The target is a DUF1934 domain-containing protein from Lactococcus.

Target sequence: MIIRNRIIIDGQEEFIRETFDGEVKKLGSKIALYYKNAEEEKVLIKFDEKELSMTRYAEKPVVMRFHKEMSTHTIYEGLGRLEIVTDGFHMDEGLNHVKLKYRLSQNDIPIGEYRMRIDWKRS

Starting nanobody, numbered sequentially along the chain, as is the target: QVQLVETGGGLVQAGGSLRLSCATSGFILRVYNSGWYRQAPGKERELVASISVIGRTDYADSVKGRFTISRDNAKNTISLEMNSLKPDDTAVYYCNIGYIGPDQGSNWGQGTQVTVSS

This is the structural model for those sequences.
């Protein structure tokens, strides 16, 4: 499983690529991806054509949710409440990838633009 | 490739001051959240101070008013100014970066020892 992030803040751009050993399951209309991150925490990614959630099982679960049609928010350690506007959402189950484009803000102050792509392999 | 190197630790008398520095390389510091953590023997690593990508700072209650975090994106440096040091501040201090994302990347320095004598 490969996760790619492109982060753009004030015209500066960073690319992050991470590879994990993960499992994929179909749960009704949703795809669920399971892996352990670099901190040895369990991570669950669930998504369909409209939304994606990522739950990181630290001491307290941390949930980050993206929705194609409405803004969401999350509580982020060290930053507090962040607002999320998802500007792009594309799932291709046949090619085993999902792509997001989103913007983050805090108290109406823009943080940056983000693009995430997740690629997985079937068993 | 990604590197974080802490300097500025040492032995200091209670009431004294130290300035820690974290030299970063292999990434664009501007797009990351940055922080200082510490770990005393037999204790869990704890957040001391953080500075977000938009420049908002946060501090542990035990260090508020005494410690100041700063970041220089042009020099790739994260700093912690520590004043009015107490024996309870004795720990290994680590700098850290992370990005805001669904699966937070986290990178740590090797740490620098701070010892505060009475």
């Amino acid at each position: 499983m490969i996760i790619r992030n492109r982060i753009i803040i004030d015209g500066q751009e960073e690319f992050i690529r991470e590879t994990f050993d993960g499992e994929v399951k179909k749960l009704g209309s949703k795809i669920a991806l399971y892996y352990k991150n670099a901190e040895e925490e369990k991570v669950l990614i669930k998504f369909d054509e409209k939304e994606l959630s990522m739950t990181r099982y630290a001491e307290k679960p941390v949930v980050m949710r993206f929705h194609k049609e409405m803004s969401t928010h999350t509580i982020y350690e060290g930053l507090g409440r962040l607002e999320i506007v998802t500007d792009g959402f594309h799932m291709d189950e046949g090619l085993n990838h999902v792509k997001l484009k989103y913007r983050l803000s805090q108290n109406d102050i823009p943080i940056g633009e983000y693009r995430m792509r997740i690629d997985w392999k079937r068993s | 490739q990604v590197q974080l190197v802490e300097t500025g630790g040492g032995l200091v008398q209670a009431g004294g001051s130290l300035r820690l520095s974290c030299a970063t390389s292999g990434f664009i510091l501007r797009v990351y959240n940055s922080g200082w953590y510490r770990q005393a023997p037999g204790k869990e690593r704890e957040l001391v101070a953080s500075i977000s990508v938009i420049g908002r700072t946060d501090y542990a209650d035990s260090v508020k008013g005494r410690f100041t975090i700063s970041r220089d994106n042009a020099k790739n440096t994260i700093s912690l100014e520590m004043n009015s040091l107490k024996p309870d501040d004795t720990a290994v201090y680590y700098c850290n970066i992370g990005y805001i994302g669904p699966d937070q990347g986290s990178n740590w320095g090797q740490g620098t020892q701070v010892t505060v004598s009475s």

All structures and outcomes here are computed predictions, and none has been measured experimentally.

## Mutant 1: I28N

Predicted affinity class for I28N: improved. In CDR1, Ile28 rests against target Gln12 and makes a backbone hydrogen bond to target Glu14. Asn28 keeps that bond and adds hydrogen bonds to target Gln12 and the backbone of Glu13, so an amide probably suits this polar strand better than a hydrocarbon does. This mutant becomes the reference, the design on which new replacements are made and judged.

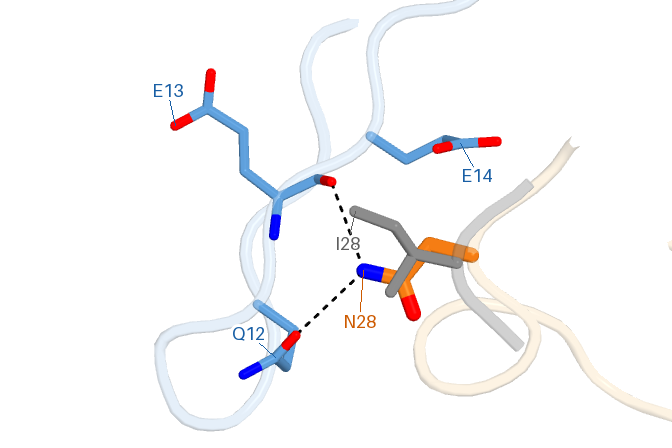
I28N beside target Gln12, Glu13 and Glu14, with the old side chain gray, the new one orange and target residues blue. Only one of the repeated predictions is pictured each time, with dashes for its possible hydrogen bonds; some don't hold up in repeat predictions, and the text doesn't count them.

## Mutant 2: N28Y

N28Y is predicted to weaken binding to the target greatly. Whereas Asn28 hydrogen-bonds along the target strand, the tyrosine mutant cannot be placed reliably. The ring may be too large to reproduce the amide's close fit. Asn28 stays.

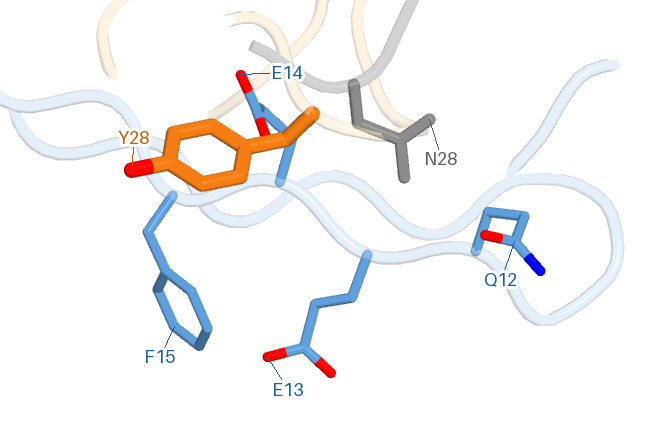
N28Y laid onto the earlier design's pose, near target Gln12, Glu13, Glu14 and Phe15.

## Mutant 3: F27K

The computed outcome of F27K for engagement of the target is a large loss. Phe27 only grazes target Glu14, and Lys27 finds no stable partner, yet binder Asn28 loses its bonds to target Glu13 and Glu14. Phe27 may therefore support the shape of CDR1, and it is retained.

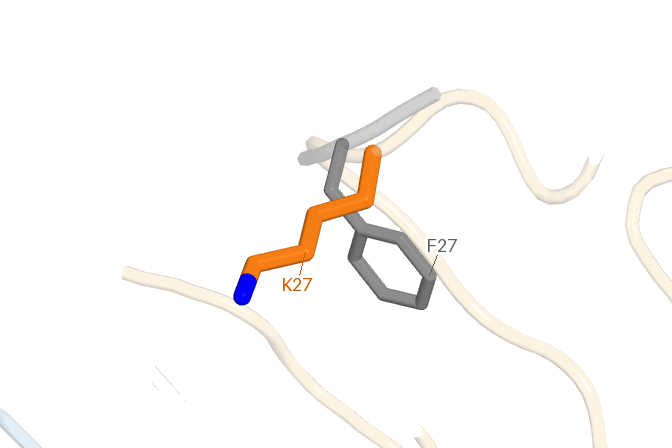
F27K with the old binder laid onto the new pose and no target residue close enough to draw.

## Mutant 4: I100D

I100D: essentially no change in predicted binding. In CDR3, Ile100 lies against target Tyr76, Leu79 and Leu104. Asp100 instead touches target Leu82 and makes a backbone hydrogen bond to Tyr76, while binder Asp103 gains a bond to target Asn5. These gains may offset the lost hydrophobic contacts. The reference keeps Ile100.

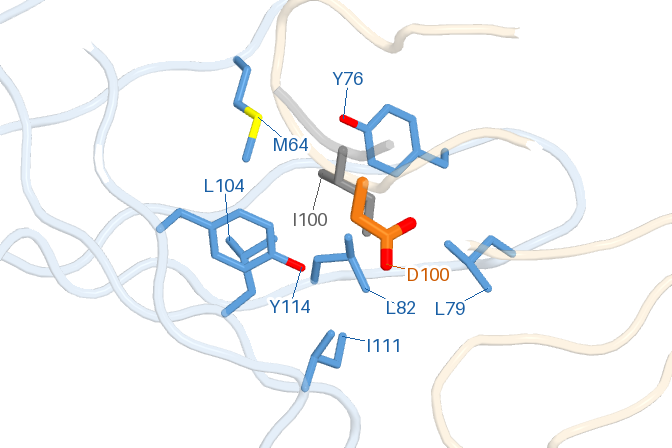
I100D among target residues including Tyr76, Leu79, Leu82 and Leu104.

## Mutant 5: D103P and Q104R

I'd call D103P with Q104R a predicted loser for binding the target. In CDR3, Pro103 exchanges the aspartate's hydrogen bond to target Asn37 for contact with target Ile3. Where Gln104 leans on target Arg56, Arg104 makes a backbone hydrogen bond to it and a salt bridge to target Glu18. CDR1 also loses contacts. Neither replacement can be blamed alone, and the pair is dropped.

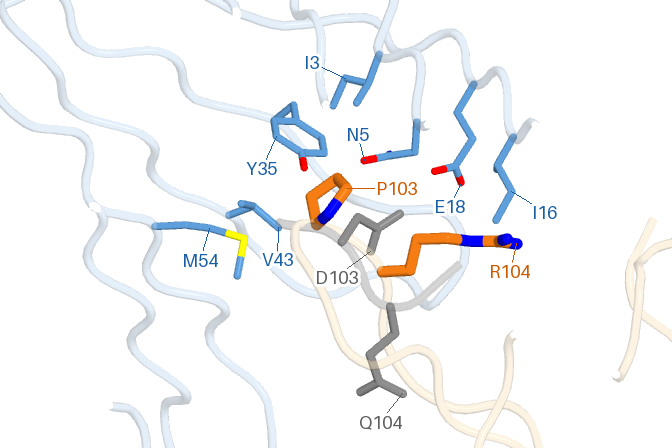
D103P and Q104R with target residues including Ile3, Glu18 and Tyr35.

## Mutant 6: Y99R

Relative to the reference, Y99R seems to strongly disfavor formation of the modelled complex. Tyr99 in CDR3 lies across target Asn5, Ile7 and Ile16 and hydrogen-bonds to Asn5 and Glu18. Arg99 still reaches target Ile16 and forms a salt bridge with Glu18, but lets go of Asn5 and Ile7. A charge pair apparently cannot replace the ring's coverage of this partly hydrophobic surface. Tyr99 stays.

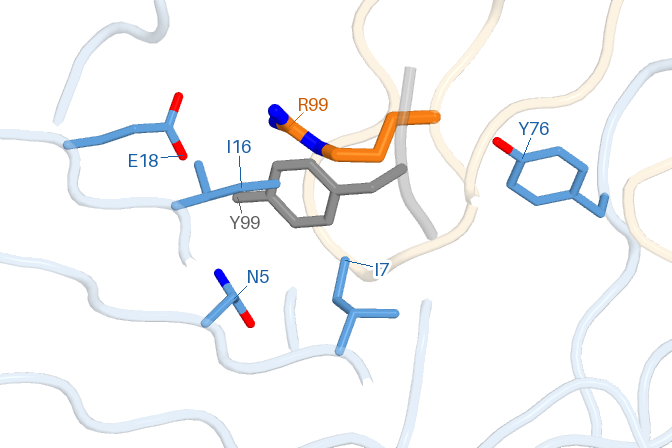
Y99R with target Asn5, Ile7, Ile16, Glu18 and Tyr76.

## Mutant 7: D58N and Q104R

Predicted affinity class for D58N with Q104R: improved. Position 58 in CDR2 only brushes target Gly78, before and after. Arg104 preserves the glutamine's contact with target Arg56, despite their like charges, and adds a salt bridge to target Glu77. That bridge may help, as may removing a negative charge near an acidic target, but the contributions cannot be separated. Both replacements enter the reference.

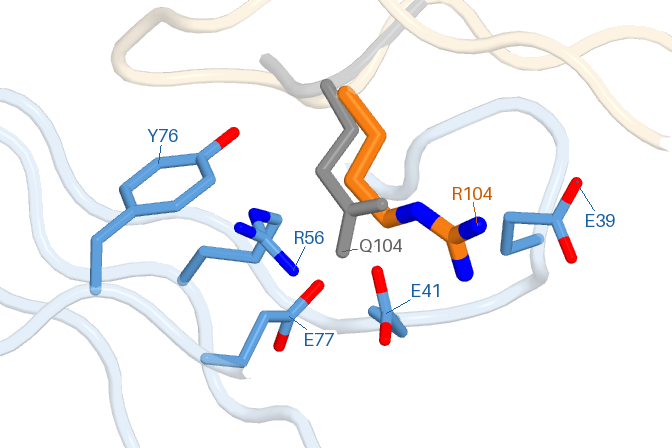
Q104R with target Glu39, Glu41, Arg56, Tyr76 and Glu77.

## Mutant 8: Y32R

Y32R is predicted to strengthen binding to the target. Tyr32 in CDR1 hydrogen-bonds to target Glu14 and touches Ile16. Arg32 turns the hydrogen bond into a salt bridge while keeping the hydrophobic contact, which probably explains the gain. Elsewhere, binder Arg56 gains a bond to the backbone of target Gly78, and binder Arg30 loses its salt bridge to target Asp10. This mutant becomes the reference.

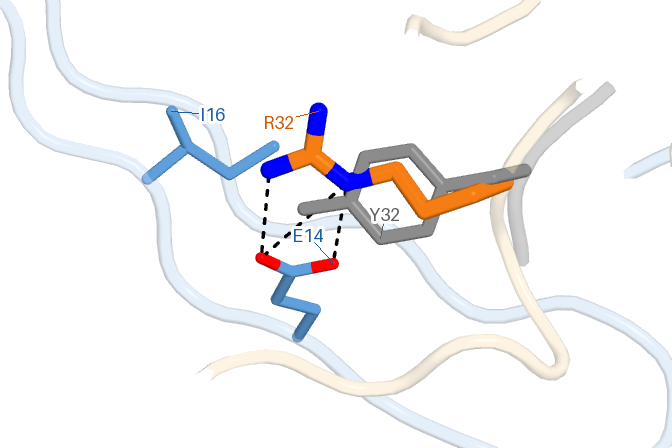
Y32R with target Glu14 and Ile16.

## Mutant 9: D103F

The computed outcome of D103F for engagement of the target is a large loss. Asp103 sits near the like charges of target Glu39 and Glu41, but it also hydrogen-bonds to target Tyr35 and Asn37. A phenylalanine side chain cannot make those bonds, a plausible cause, although the mutant's placement is too uncertain to interpret. Asp103 stays.

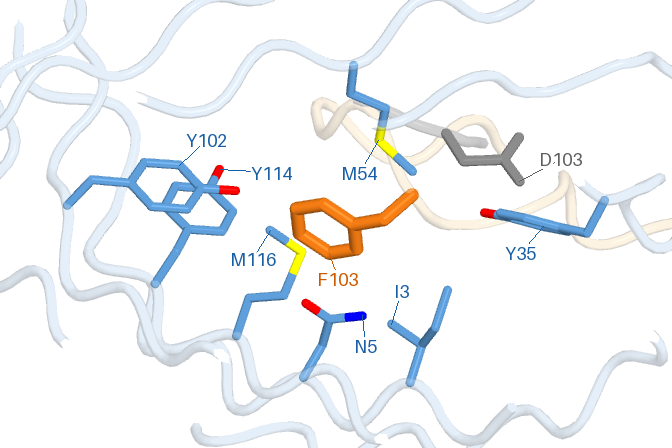
D103F with target residues including Tyr35, Met54 and Tyr114.

## Mutant 10: P102L

P102L: a much worse predicted binder. Pro102 in CDR3 nestles against target Met54, Met64 and Phe66. Leu102 meets target Ile7 and Tyr114 instead, the nanobody shifts, and CDR1 loses contacts with target Gln12 and Glu14. Hydrophobicity alone seems insufficient here, and proline's compact, rigid ring may set the loop's shape. The reference is unchanged.

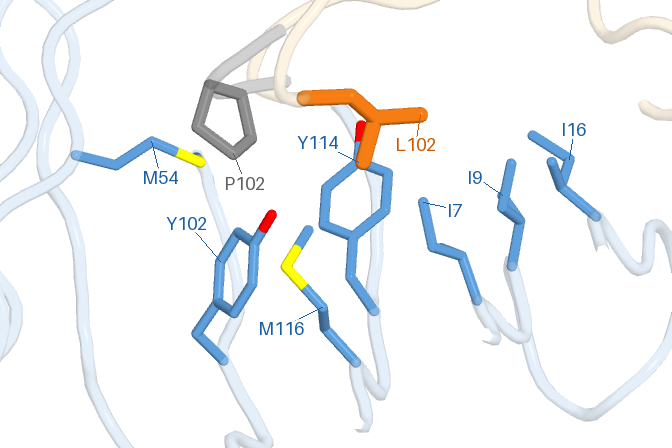
P102L with target residues including Ile7, Met54 and Tyr114.

## Mutant 11: N33I and D103F

I'd call N33I with D103F a heavy loser for predicted binding. In the reference, Asn33 of CDR1 skims target Tyr76, and Asp103 bonds to target Tyr35 and Asn37. The mutant has no dependable binding arrangement. Since D103F is very damaging alone, this says little about N33I. Neither is kept.

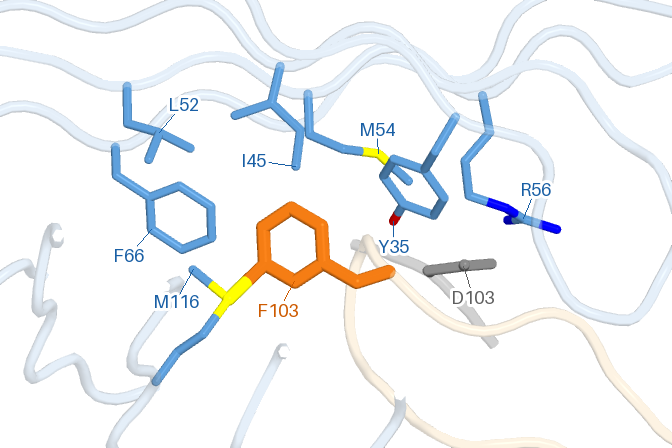
D103F in the double mutant, with target residues including Tyr35, Met54 and Phe66.

## Mutant 12: V31L

Relative to the reference, V31L seems to strongly disfavor formation of the modelled complex. Both side chains touch target Ile9, Gln12, Glu13 and Glu14, so their own contacts do not explain the result. Nearby, binder Asn28 loses its hold on target Glu13 and Glu14, suggesting that the larger leucine nudges CDR1 away from the strand. Val31 stays.

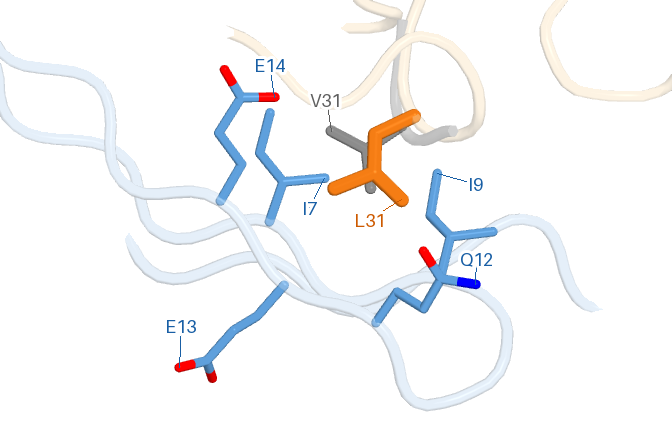
V31L with target Ile7, Ile9, Gln12, Glu13 and Glu14.

## Mutant 13: N33I and P102L

Predicted affinity class for N33I with P102L: severely compromised. Position 33 trades its faint contact with target Tyr76 for contact with Leu79. Leu102 again leaves the proline's hydrophobic patch, now for target Asn5, Ile7 and Tyr114, and the nanobody moves. The result resembles P102L alone, with no evident rescue by Ile33. Both replacements are dropped.

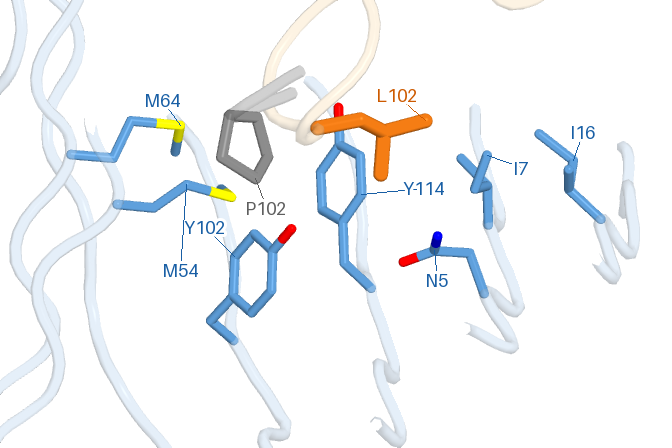
P102L in the double mutant, with target residues including Asn5, Ile7 and Tyr114.

## Mutant 14: G101A and D103F

G101A with D103F is expected to weaken binding to the target greatly. Ala101 preserves the glycine's backbone hydrogen bond to target Tyr76. Phe103 gives up the aspartate's polar partners and settles on target Asn5, Ile7 and Ile16, the surface that binder Tyr99 occupies in the reference. The nanobody shifts, and CDR1 loses several contacts. The alanine's own effect is unresolved, and neither replacement is kept.

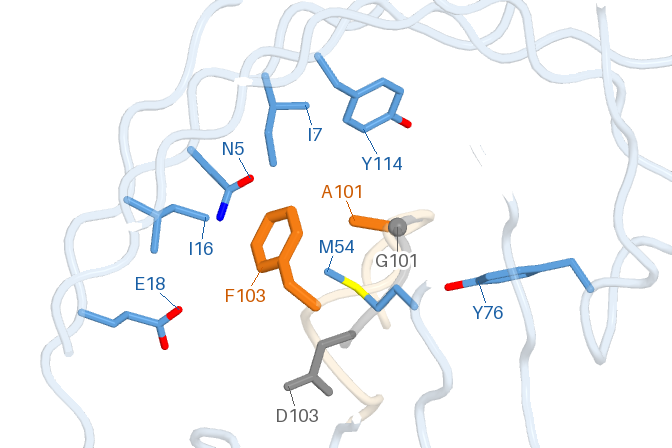
G101A and D103F with target residues including Asn5, Ile7, Ile16 and Tyr76.

## Mutant 15: N28S and G101L

The computed outcome of N28S with G101L for engagement of the target is a large loss. Ser28 maintains none of the asparagine's strand contacts. Leu101 loses the backbone bond to target Tyr76 and meets target Asn5, Ile7 and Tyr114 as the nanobody repositions. Serine may be too short, leucine too bulky, or both. The reference stands.

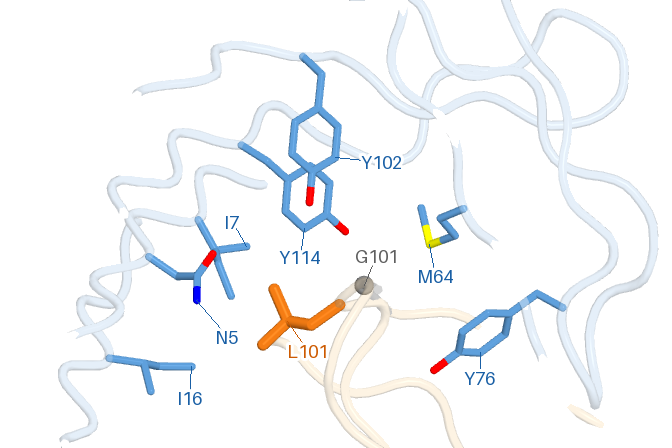
G101L with target residues including Asn5, Ile7, Tyr76 and Tyr114.

## Mutant 16: P102W and D103W

P102W with D103W: a much worse predicted binder. The tryptophans replace both the proline that fits against target Met54, Met64 and Phe66 and the aspartate that bonds to target Tyr35 and Asn37. No trustworthy arrangement emerges, so crowding by the large rings is only a possible explanation. The pair is discarded.

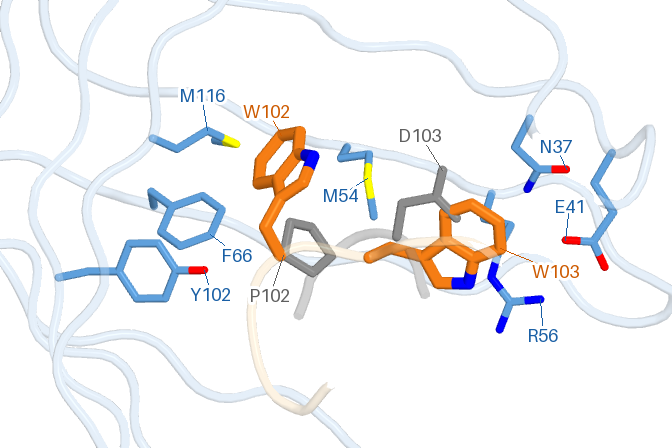
P102W and D103W with target residues including Asn37, Met54 and Phe66.

## Mutant 17: R30T

I'd call R30T a heavy loser for predicted binding. Arg30 in CDR1 lies against target Gln12, which Thr30 hardly reaches. The nanobody shifts, and its Asn28 loses its strand contacts. Arg30 has no salt bridge in this reference, so its value may lie in its reach or its general attraction to an acidic surface. It stays.

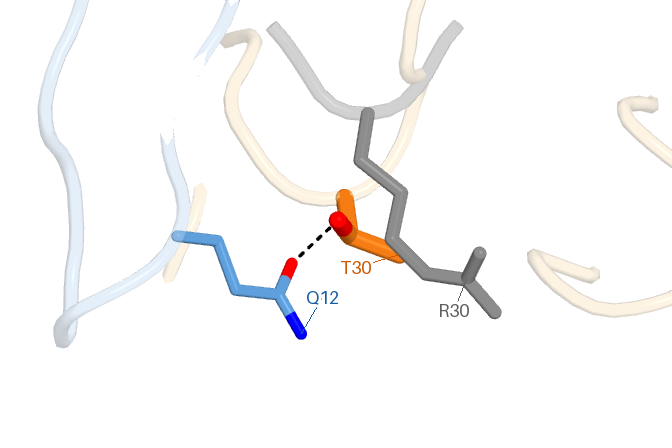
R30T beside target Gln12.

## Mutant 18: G101F

Relative to the reference, G101F seems to strongly disfavor formation of the modelled complex. Phe101 keeps the backbone bond to target Tyr76, but its ring lands on target Asn5, Ile7 and Ile16, possibly competing with binder Tyr99. The nanobody moves, and its Asn28 loses hydrogen bonds to target Gln12 and Glu13. Gly101 is retained.

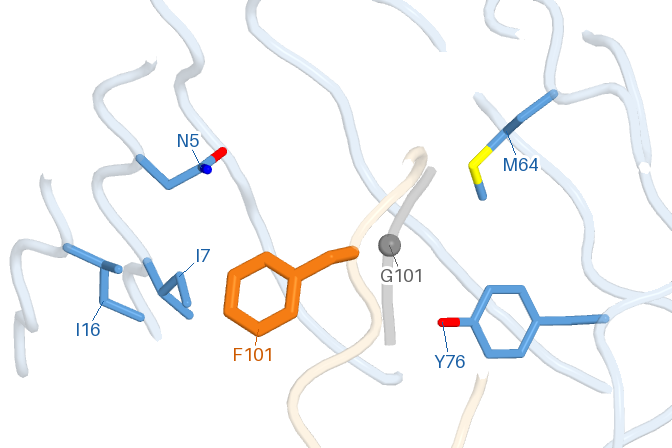
G101F with target Asn5, Ile7, Ile16, Met64 and Tyr76.

## What the predictions favor

The best design carries I28N, Y32R, D58N and Q104R. It is predicted to bind far better than the starting nanobody, and its interface is modelled with confidence.

Final sequence: QVQLVETGGGLVQAGGSLRLSCATSGFNLRVRNSGWYRQAPGKERELVASISVIGRTNYADSVKGRFTISRDNAKNTISLEMNSLKPDDTAVYYCNIGYIGPDRGSNWGQGTQVTVSS

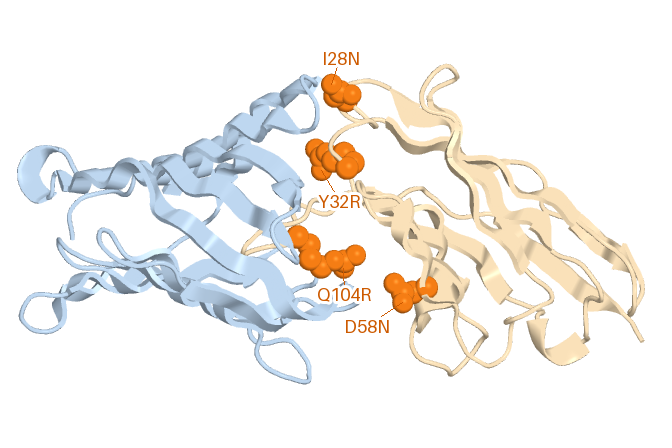
The whole final complex, with the target pale blue, the binder pale orange and side chains that differ from the start as orange spheres.

In CDR1, the predictions favor a close polar match to the target strand from Gln12 to Glu14. Binder Asn28 supplies hydrogen bonds, and Arg32 pairs with target Glu14 while still touching Ile16. Around them, the binder does best with aromatic Phe27, long Arg30 and compact Val31.

In CDR3, they favor aromatic Tyr99 over target Ile7 and Ile16, tiny Gly101 beside target Tyr76, rigid Pro102 on the target's methionine and phenylalanine patch, and hydrogen-bonding Asp103 at target Tyr35 and Asn37. Binder position 100 accepts either isoleucine or aspartate. Binder Asn58 and Arg104 are supported only as a pair: in the final model, Asn58 joins the rest of CDR2 at the backbone of target Gly78, and Arg104 rests on target Arg56 without the bridge to Glu77.

The predictions argue against enlarging binder positions 28 and 31, putting bulky hydrophobic side chains at 101 to 103, and trading the rings at 27 and 99 for positive charges. Many unfavorable mutants gain local contacts while loosening CDR1, so a replacement is best judged by what it does across the whole interface.